The target was a ketosteroid isomerase-like protein from Hephaestia caeni, possibly a single domain of it, and the binder was a nanobody.

Target sequence: MTDTPESMNLLADRFFTAVEAGDIDMIANIYAEDGIIWKSFDEIETTAAQSLAYLAGARGRLRDVKYKNIRRSVFAGGFVQQHRYTCIRRSDGKAFDFPACLVVTVQDNRFVRIEEYYDSTNRKELISGD

Starting nanobody: QVQLQESGGGLVQAGGSLRLSCAASGSLSNMLLIGWYRQAPGKQRELVAHSTEADITKYADSVKGRFTISRDNAKNTVYLQMNSLKPEDTAVYYCNALLIINPKGWKRYWGQGTQVTVSS

The predicted pose of the binder on its target:
Amino acid sequence: MTDTPESMNLLADRFFTAVEAGDIDMIANIYAEDGIIWKSFDEIETTAAQSLAYLAGARGRLRDVKYKNIRRSVFAGGFVQQHRYTCIRRSDGKAFDFPACLVVTVQDNRFVRIEEYYDSTNRKELISGD
Amino acid sequence: QVQLQESGGGLVQAGGSLRLSCAASGSLSNMLLIGWYRQAPGKQRELVAHSTEADITKYADSVKGRFTISRDNAKNTVYLQMNSLKPEDTAVYYCNALLIINPKGWKRYWGQGTQVTVSS
């Protein structure tokens, strides 16, 4: 499925749509079970299982999650995606909107690694209000 | 270990109703999702409805407004109320649960399935 740019784009589209919809079932089908998510603001590696649990819990704290202004570059074995991440925090209704860049490694139609780069100032504010 | 047992399937006329039950034996601690899939002859298994641990629900577009998922946590049971049934709802319906089993893994548990047949 991911041996063409078209198939890689389809897989990526399914993933980001699933995150916007809070579709944990689809995310679990796309994550490799030994997958790793790394984030630039704290440089901590988390497992795919930890990410799934976090995303499932975060749906109760965030609404209107959207990926905007998507620009994606497909390469052999993955893709790079630049976008804006927007959401509304349920606790106080505050809106967030910040740019991000993801480097995603794909093996056997599954995400084996996601590296997220974003401005830590906006991310710190978002998690501090949780 | 979790085991899932469906019941409530059967033959029904178009426009009728059925209520499916899925009883879970074993611990559902660390459950992320529980819900229903279906598979019609010659088709891929598809999501019908699921509910998160926090009771957030999702439905396939083809069943919205007609089907309702609910849970009775005291009985460790999930239900699918199916109203206004159509022949295209004919399928084997499976209960499914998705659980986190440790920091590095998750597991899907499936029931054996229950047949729903909607005659025109």

The site lay mainly on two helical stretches of the target, one carrying I24, D25, A28 and N29 and the other running from A48 to G60. Loop residues such as D23, Y31 and E33 and the strand residue T47 completed it. Numbering is sequential along each chain and follows no antibody scheme. All structures and binding outcomes here were predicted by computation, and none was measured. Each step was compared with the working design, the best one up to that point.

## Step 1: L32→I and T52→N

The variant with L32→I in CDR1 and T52→N in CDR2 was predicted to bind more weakly than the starting design. Binder L32 had rested against target L52, while binder T52 had no consistent partner. The variant could not be placed reliably on the target, so neither swap could be singled out. Both were dropped.

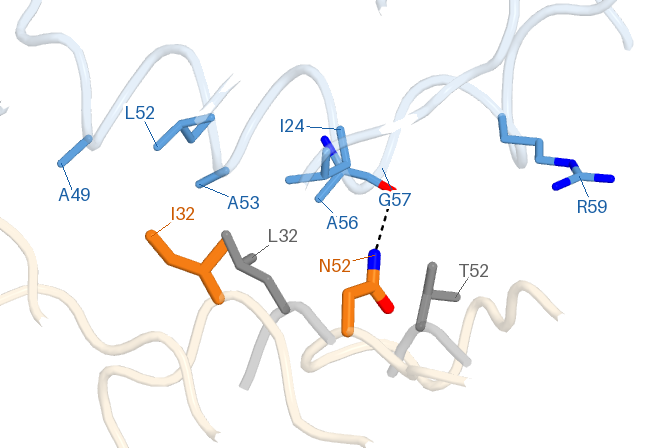
L32→I and T52→N near target I24, L52, A56 and R59, with old side chains in gray, new ones in orange and target residues in blue. Each close-up shows one of several predicted models, with close polar atoms joined by dashes; the discussion ignores those that don't recur across predictions.

## Step 2: R108→M

Set against the working design, the R108→M variant was a far weaker binder in the prediction. This CDR3 arginine had formed a salt bridge with target D25 and hydrogen bonds to the D25 backbone and to N29. Uncharged methionine can supply none of these, which probably explained why no dependable binding mode emerged. Arginine was retained.

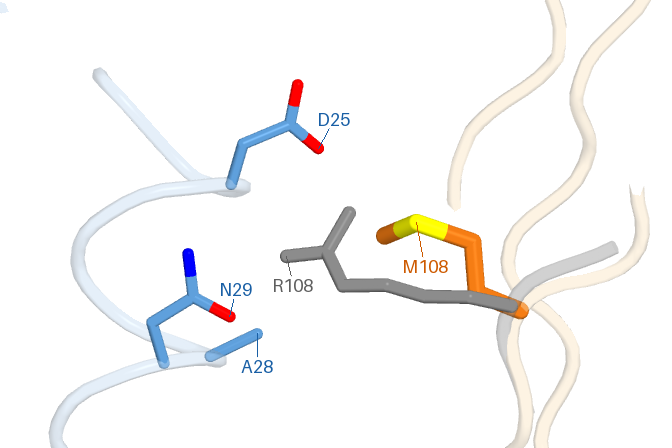
R108→M beside target D25, A28 and N29.

## Step 3: G105→E

With G105→E in CDR3, the modelled complex was far more stable. Glycine and glutamate alike only grazed target A49, so the residue's own contacts did not explain the gain. Elsewhere, binder L32 reached target A56, framework Y37 settled against target D25 and binder L98 met target A28, while binder W106 lost target Y31. Replacing a flexible glycine may have steadied the loop. The swap entered the working design.

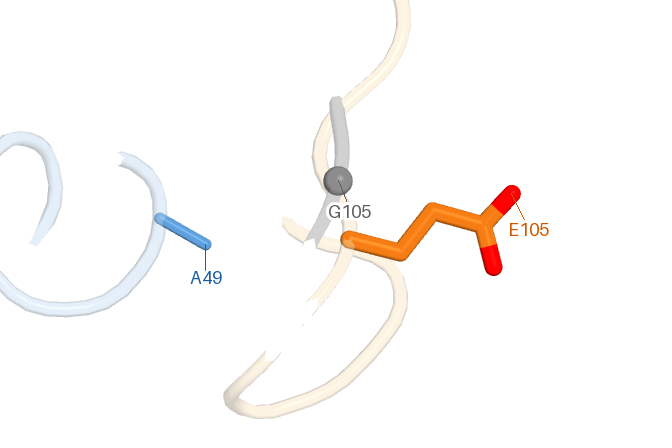
G105→E beside target A49.

## Step 4: I56→V

The I56→V variant was expected to bind on par with the working design. In CDR2, isoleucine had leaned on target R59, whereas the shorter valine made no lasting contact. Binder E105 also came close to the like-charged target E33. Neither change seemed to matter much, and the swap was not kept.

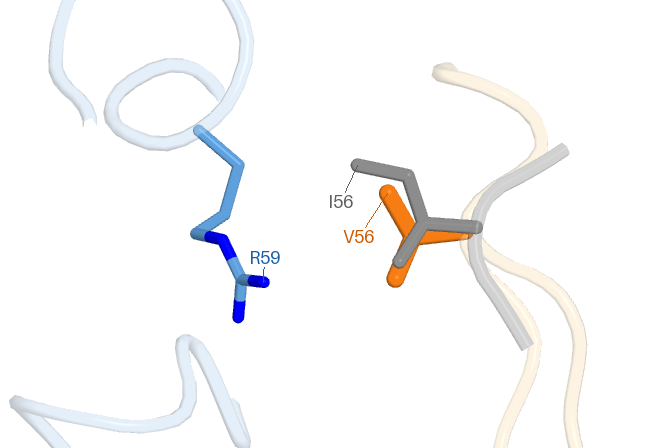
I56→V beside target R59.

## Step 5: K58→I and P103→V

Compared with the working design, the variant with K58→I in CDR2 and P103→V in CDR3 was computed to be a roughly equivalent binder. Binder I58 still touched target D23 but lacked lysine's salt bridge to it. Binder V103 kept the backbone hydrogen bond to target T47 and added contact with Q50, and binder W106 regained target Y31. The changes were either minor or offsetting, and neither swap was carried forward.

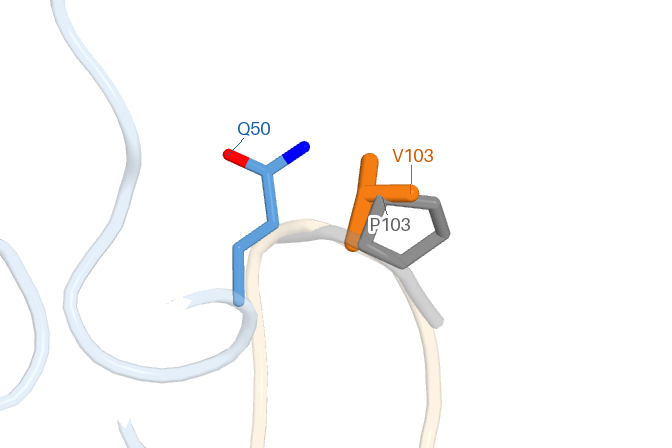
P103→V beside target Q50.

## Step 6: L32→F

Once the binder acquired L32→F, the predicted complex was far less stable. Leucine had fitted against L52 and A56 on the target helix, and the phenylalanine variant could not be docked with confidence. Both side chains are hydrophobic, so the larger, rigid ring was presumably the wrong shape for this spot. Leucine stayed.

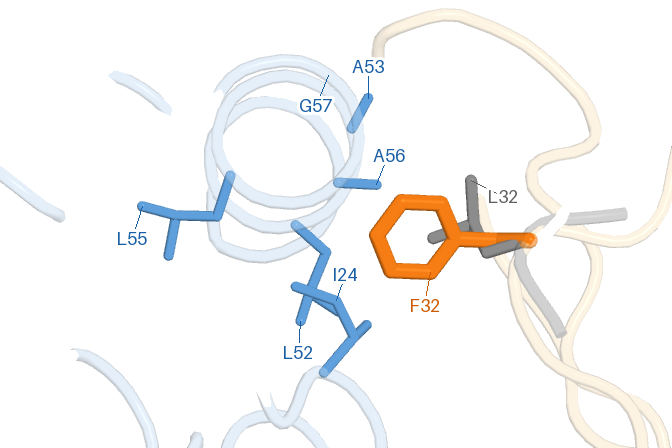
L32→F, laid onto the earlier design's pose, near target I24, L52, A53 and A56.

## Step 7: L33→W and W106→D

The variant with L33→W in CDR1 and W106→D in CDR3 was predicted to bind far more weakly than the working design. Binder L33 had lain against target I24 and D25, and binder W106 had spanned target A28, E33, A48, A49 and L52. No reliable pose remained. Aspartate would strip a broad ring from a mostly nonpolar patch and put negative charge near target E33, while tryptophan at binder position 33 might crowd the interface. Either could have been responsible, and both were discarded.

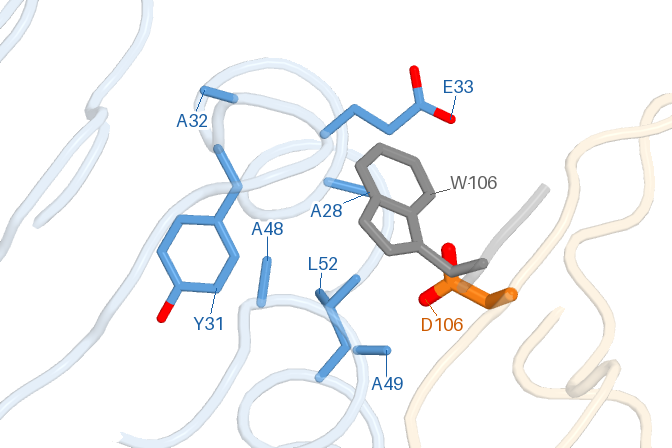
W106→D, laid onto the earlier design's pose, among target A28, Y31, E33, A48, A49 and L52.

## Step 8: K58→I

Set against the working design, the variant with K58→I alone was an equivalent binder in the model. Isoleucine again kept contact with target D23 without the salt bridge. Binder H50 gained a hydrogen bond to that aspartate and binder P103 met target Q50, while binder L98 lost target A28. The salt bridge thus appeared dispensable, but the swap was not adopted at this step.

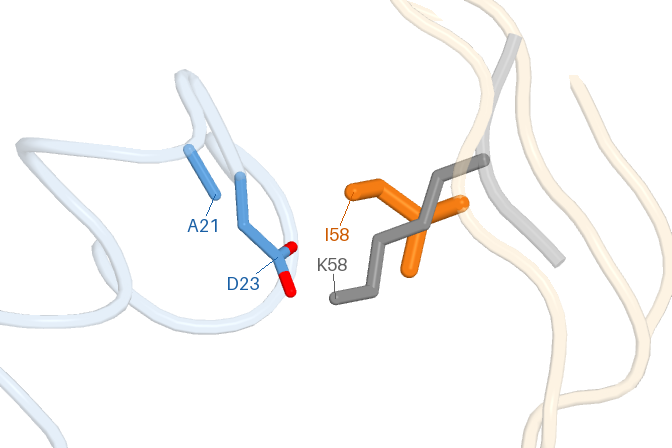
K58→I beside target A21 and D23.

## Step 9: L33→S and K58→I

With L33→S and K58→I together, the complex was computed to be more stable. Serine only brushed target I24 and D25, where leucine had pressed against them, and binder I58 touched target D23 as in the previous step. Binder L32 and L98 both gained contact with target I24, suggesting that the smaller serine let them close in. Since K58→I alone had been neutral, the gain pointed to L33→S, by itself or in concert with its partner. Both joined the working design.

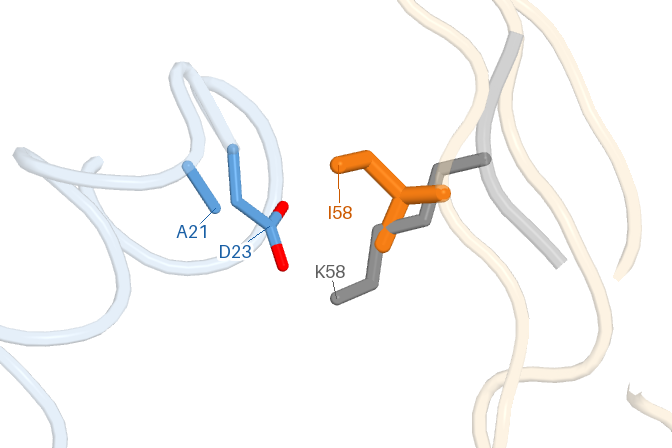
K58→I, one of this step's two swaps, beside target A21 and D23.

## Step 10: L98→Q

The L98→Q variant was expected to show far weaker binding than the working design. This CDR3 leucine had covered target I24 and A28, and without it the binder's placement became uncertain. A polar amide against these nonpolar side chains would probably give up water without finding a hydrogen-bonding partner. Leucine was kept.

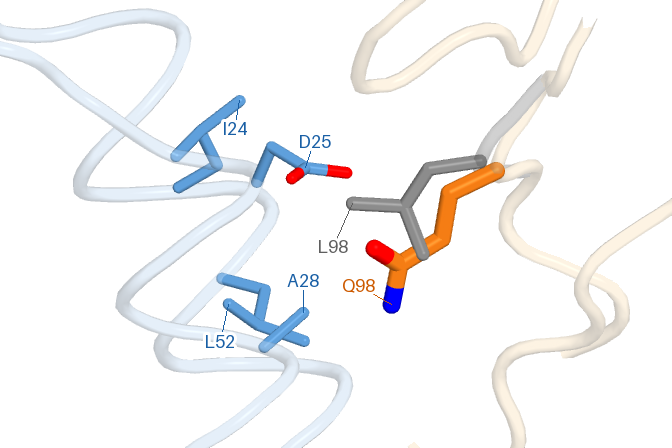
L98→Q, laid onto the earlier design's pose, near target I24, D25, A28 and L52.

## Step 11: H50→F and P103→F

Relative to the working design, the variant with H50→F in CDR2 and P103→F in CDR3 was a far weaker predicted binder. Binder H50 had rested on target D25, and F50 spread across D23, I24 and D25. Binder F103 lost the backbone hydrogen bond to target T47 and merely skimmed T47 and Q50, while binder L32 lost target I24. A nonpolar ring beside the aspartates or the lost hydrogen bond could have been costly, but the effects were not separable. Both swaps were dropped.

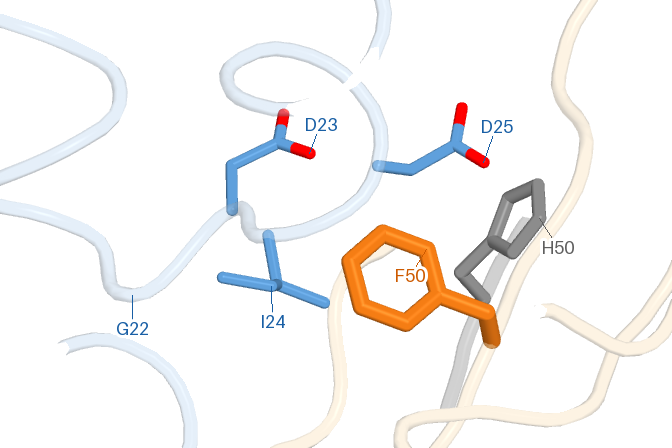
H50→F beside target G22, D23, I24 and D25.

## Step 12: P103→R

With P103→R, the modelled complex was about as stable as before. Arginine preserved the hydrogen bond to target T47, and binder W106 picked up target A32. Because that bond came from the main chain, it could plausibly survive a very different side chain. Proline stayed in the working design.

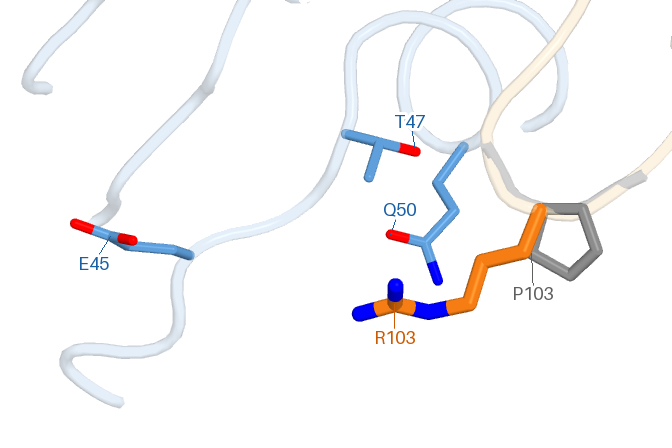
P103→R near target E45, T47 and Q50.

## Step 13: E53→I

The E53→I variant was predicted to bind more strongly than the working design. This CDR2 glutamate had no regular partner, whereas isoleucine lay against target A56. A nonpolar side chain suits alanine's methyl group, and the new contact apparently outweighed binder W106 losing target A28. The swap was carried forward.

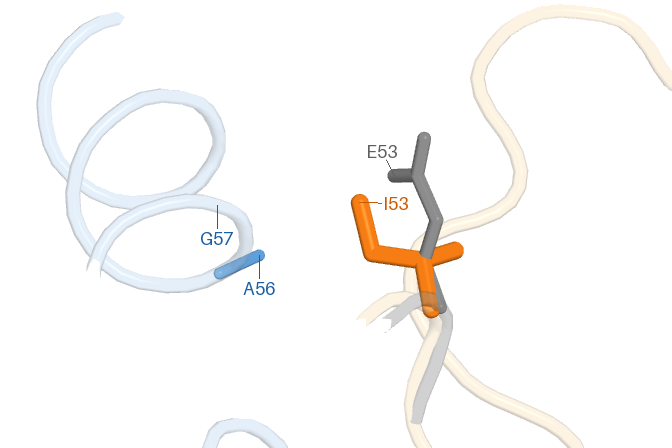
E53→I beside target A56 and G57.

## Step 14: I56→V

Set against the updated working design, the I56→V variant was again computed to be an equivalent binder. This time valine kept isoleucine's contact with target R59. With similar outcomes whether that contact was held or lost, it seemed to contribute little. Isoleucine remained.

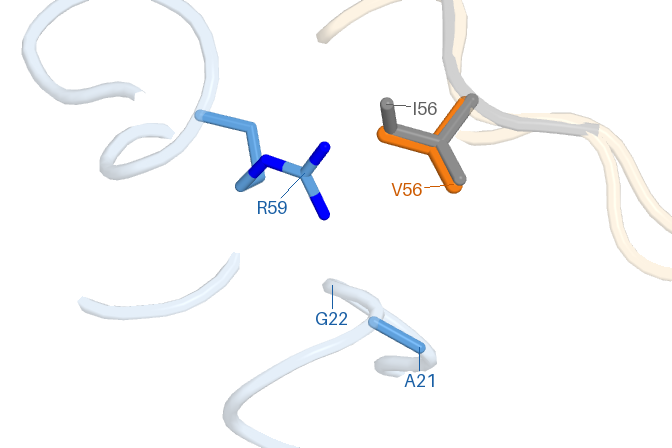
I56→V near target A21, G22 and R59.

## Step 15: P103→V

Given P103→V alone, the complex was expected to be about as stable as before. Both proline and valine hydrogen-bonded to target T47 through the backbone and lay against Q50. Valine offered nothing new and was not adopted.

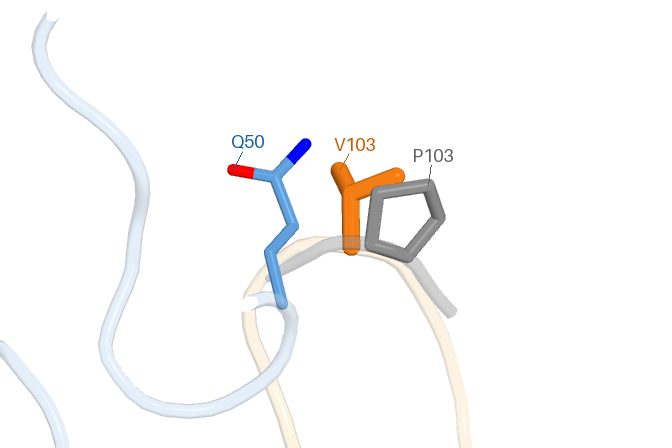
P103→V beside target Q50.

## Step 16: I100→V

The I100→V variant was predicted to bind on par with the working design. Both CDR3 side chains rested on target A49, so isoleucine's extra carbon seemed unnecessary. The working design was left unchanged.

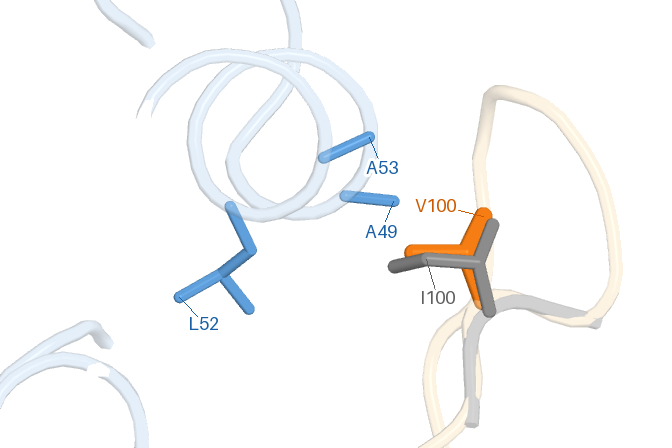
I100→V near target A49, L52 and A53.

## The final design

The best design was the one from step 13, carrying L33→S, E53→I, K58→I and G105→E. It was predicted to bind far more strongly than the starting nanobody, with a confidently modelled interface.

Final nanobody: QVQLQESGGGLVQAGGSLRLSCAASGSLSNMLSIGWYRQAPGKQRELVAHSTIADITIYADSVKGRFTISRDNAKNTVYLQMNSLKPEDTAVYYCNALLIINPKEWKRYWGQGTQVTVSS

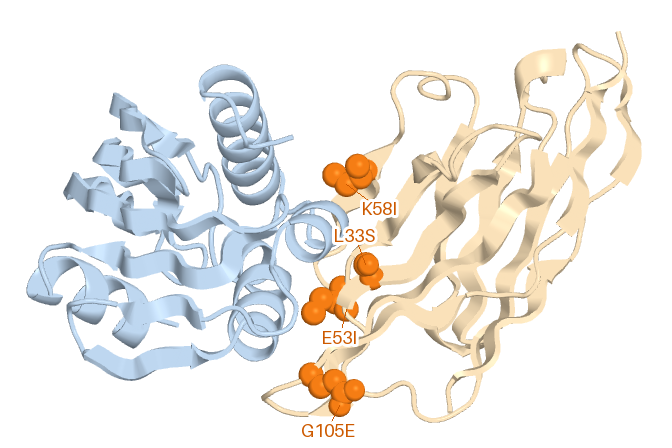
The whole final complex, with the target in pale blue, the binder in pale orange and side chains that differ from the start as orange spheres.

## What the target wanted from a binder

The predictions favored well-fitted nonpolar side chains over the target's helices: binder L32 against I24, L52, A53 and A56, binder L98 against I24 and A28, and binder I53 against A56. Binder W106 covered target Y31, E33, A48, A49 and L52, although its contribution was never isolated. The polar anchor was binder R108, engaging target D25 and N29, with binder Y37 also hydrogen-bonding to D25.

They also favored glutamate over glycine at binder position 105, for reasons the contacts left unclear, and a small serine at 33, tested only alongside I58. Binder positions 56 and 100 accepted valine, 58 did not need its charge, and 103 took proline, valine or arginine, each keeping the backbone bond to target T47.

The predictions argued against phenylalanine at binder position 32, polar glutamine at 98 and uncharged methionine at 108. The pairs L32→I with T52→N, L33→W with W106→D, and H50→F with P103→F were also disfavored, though only as combinations.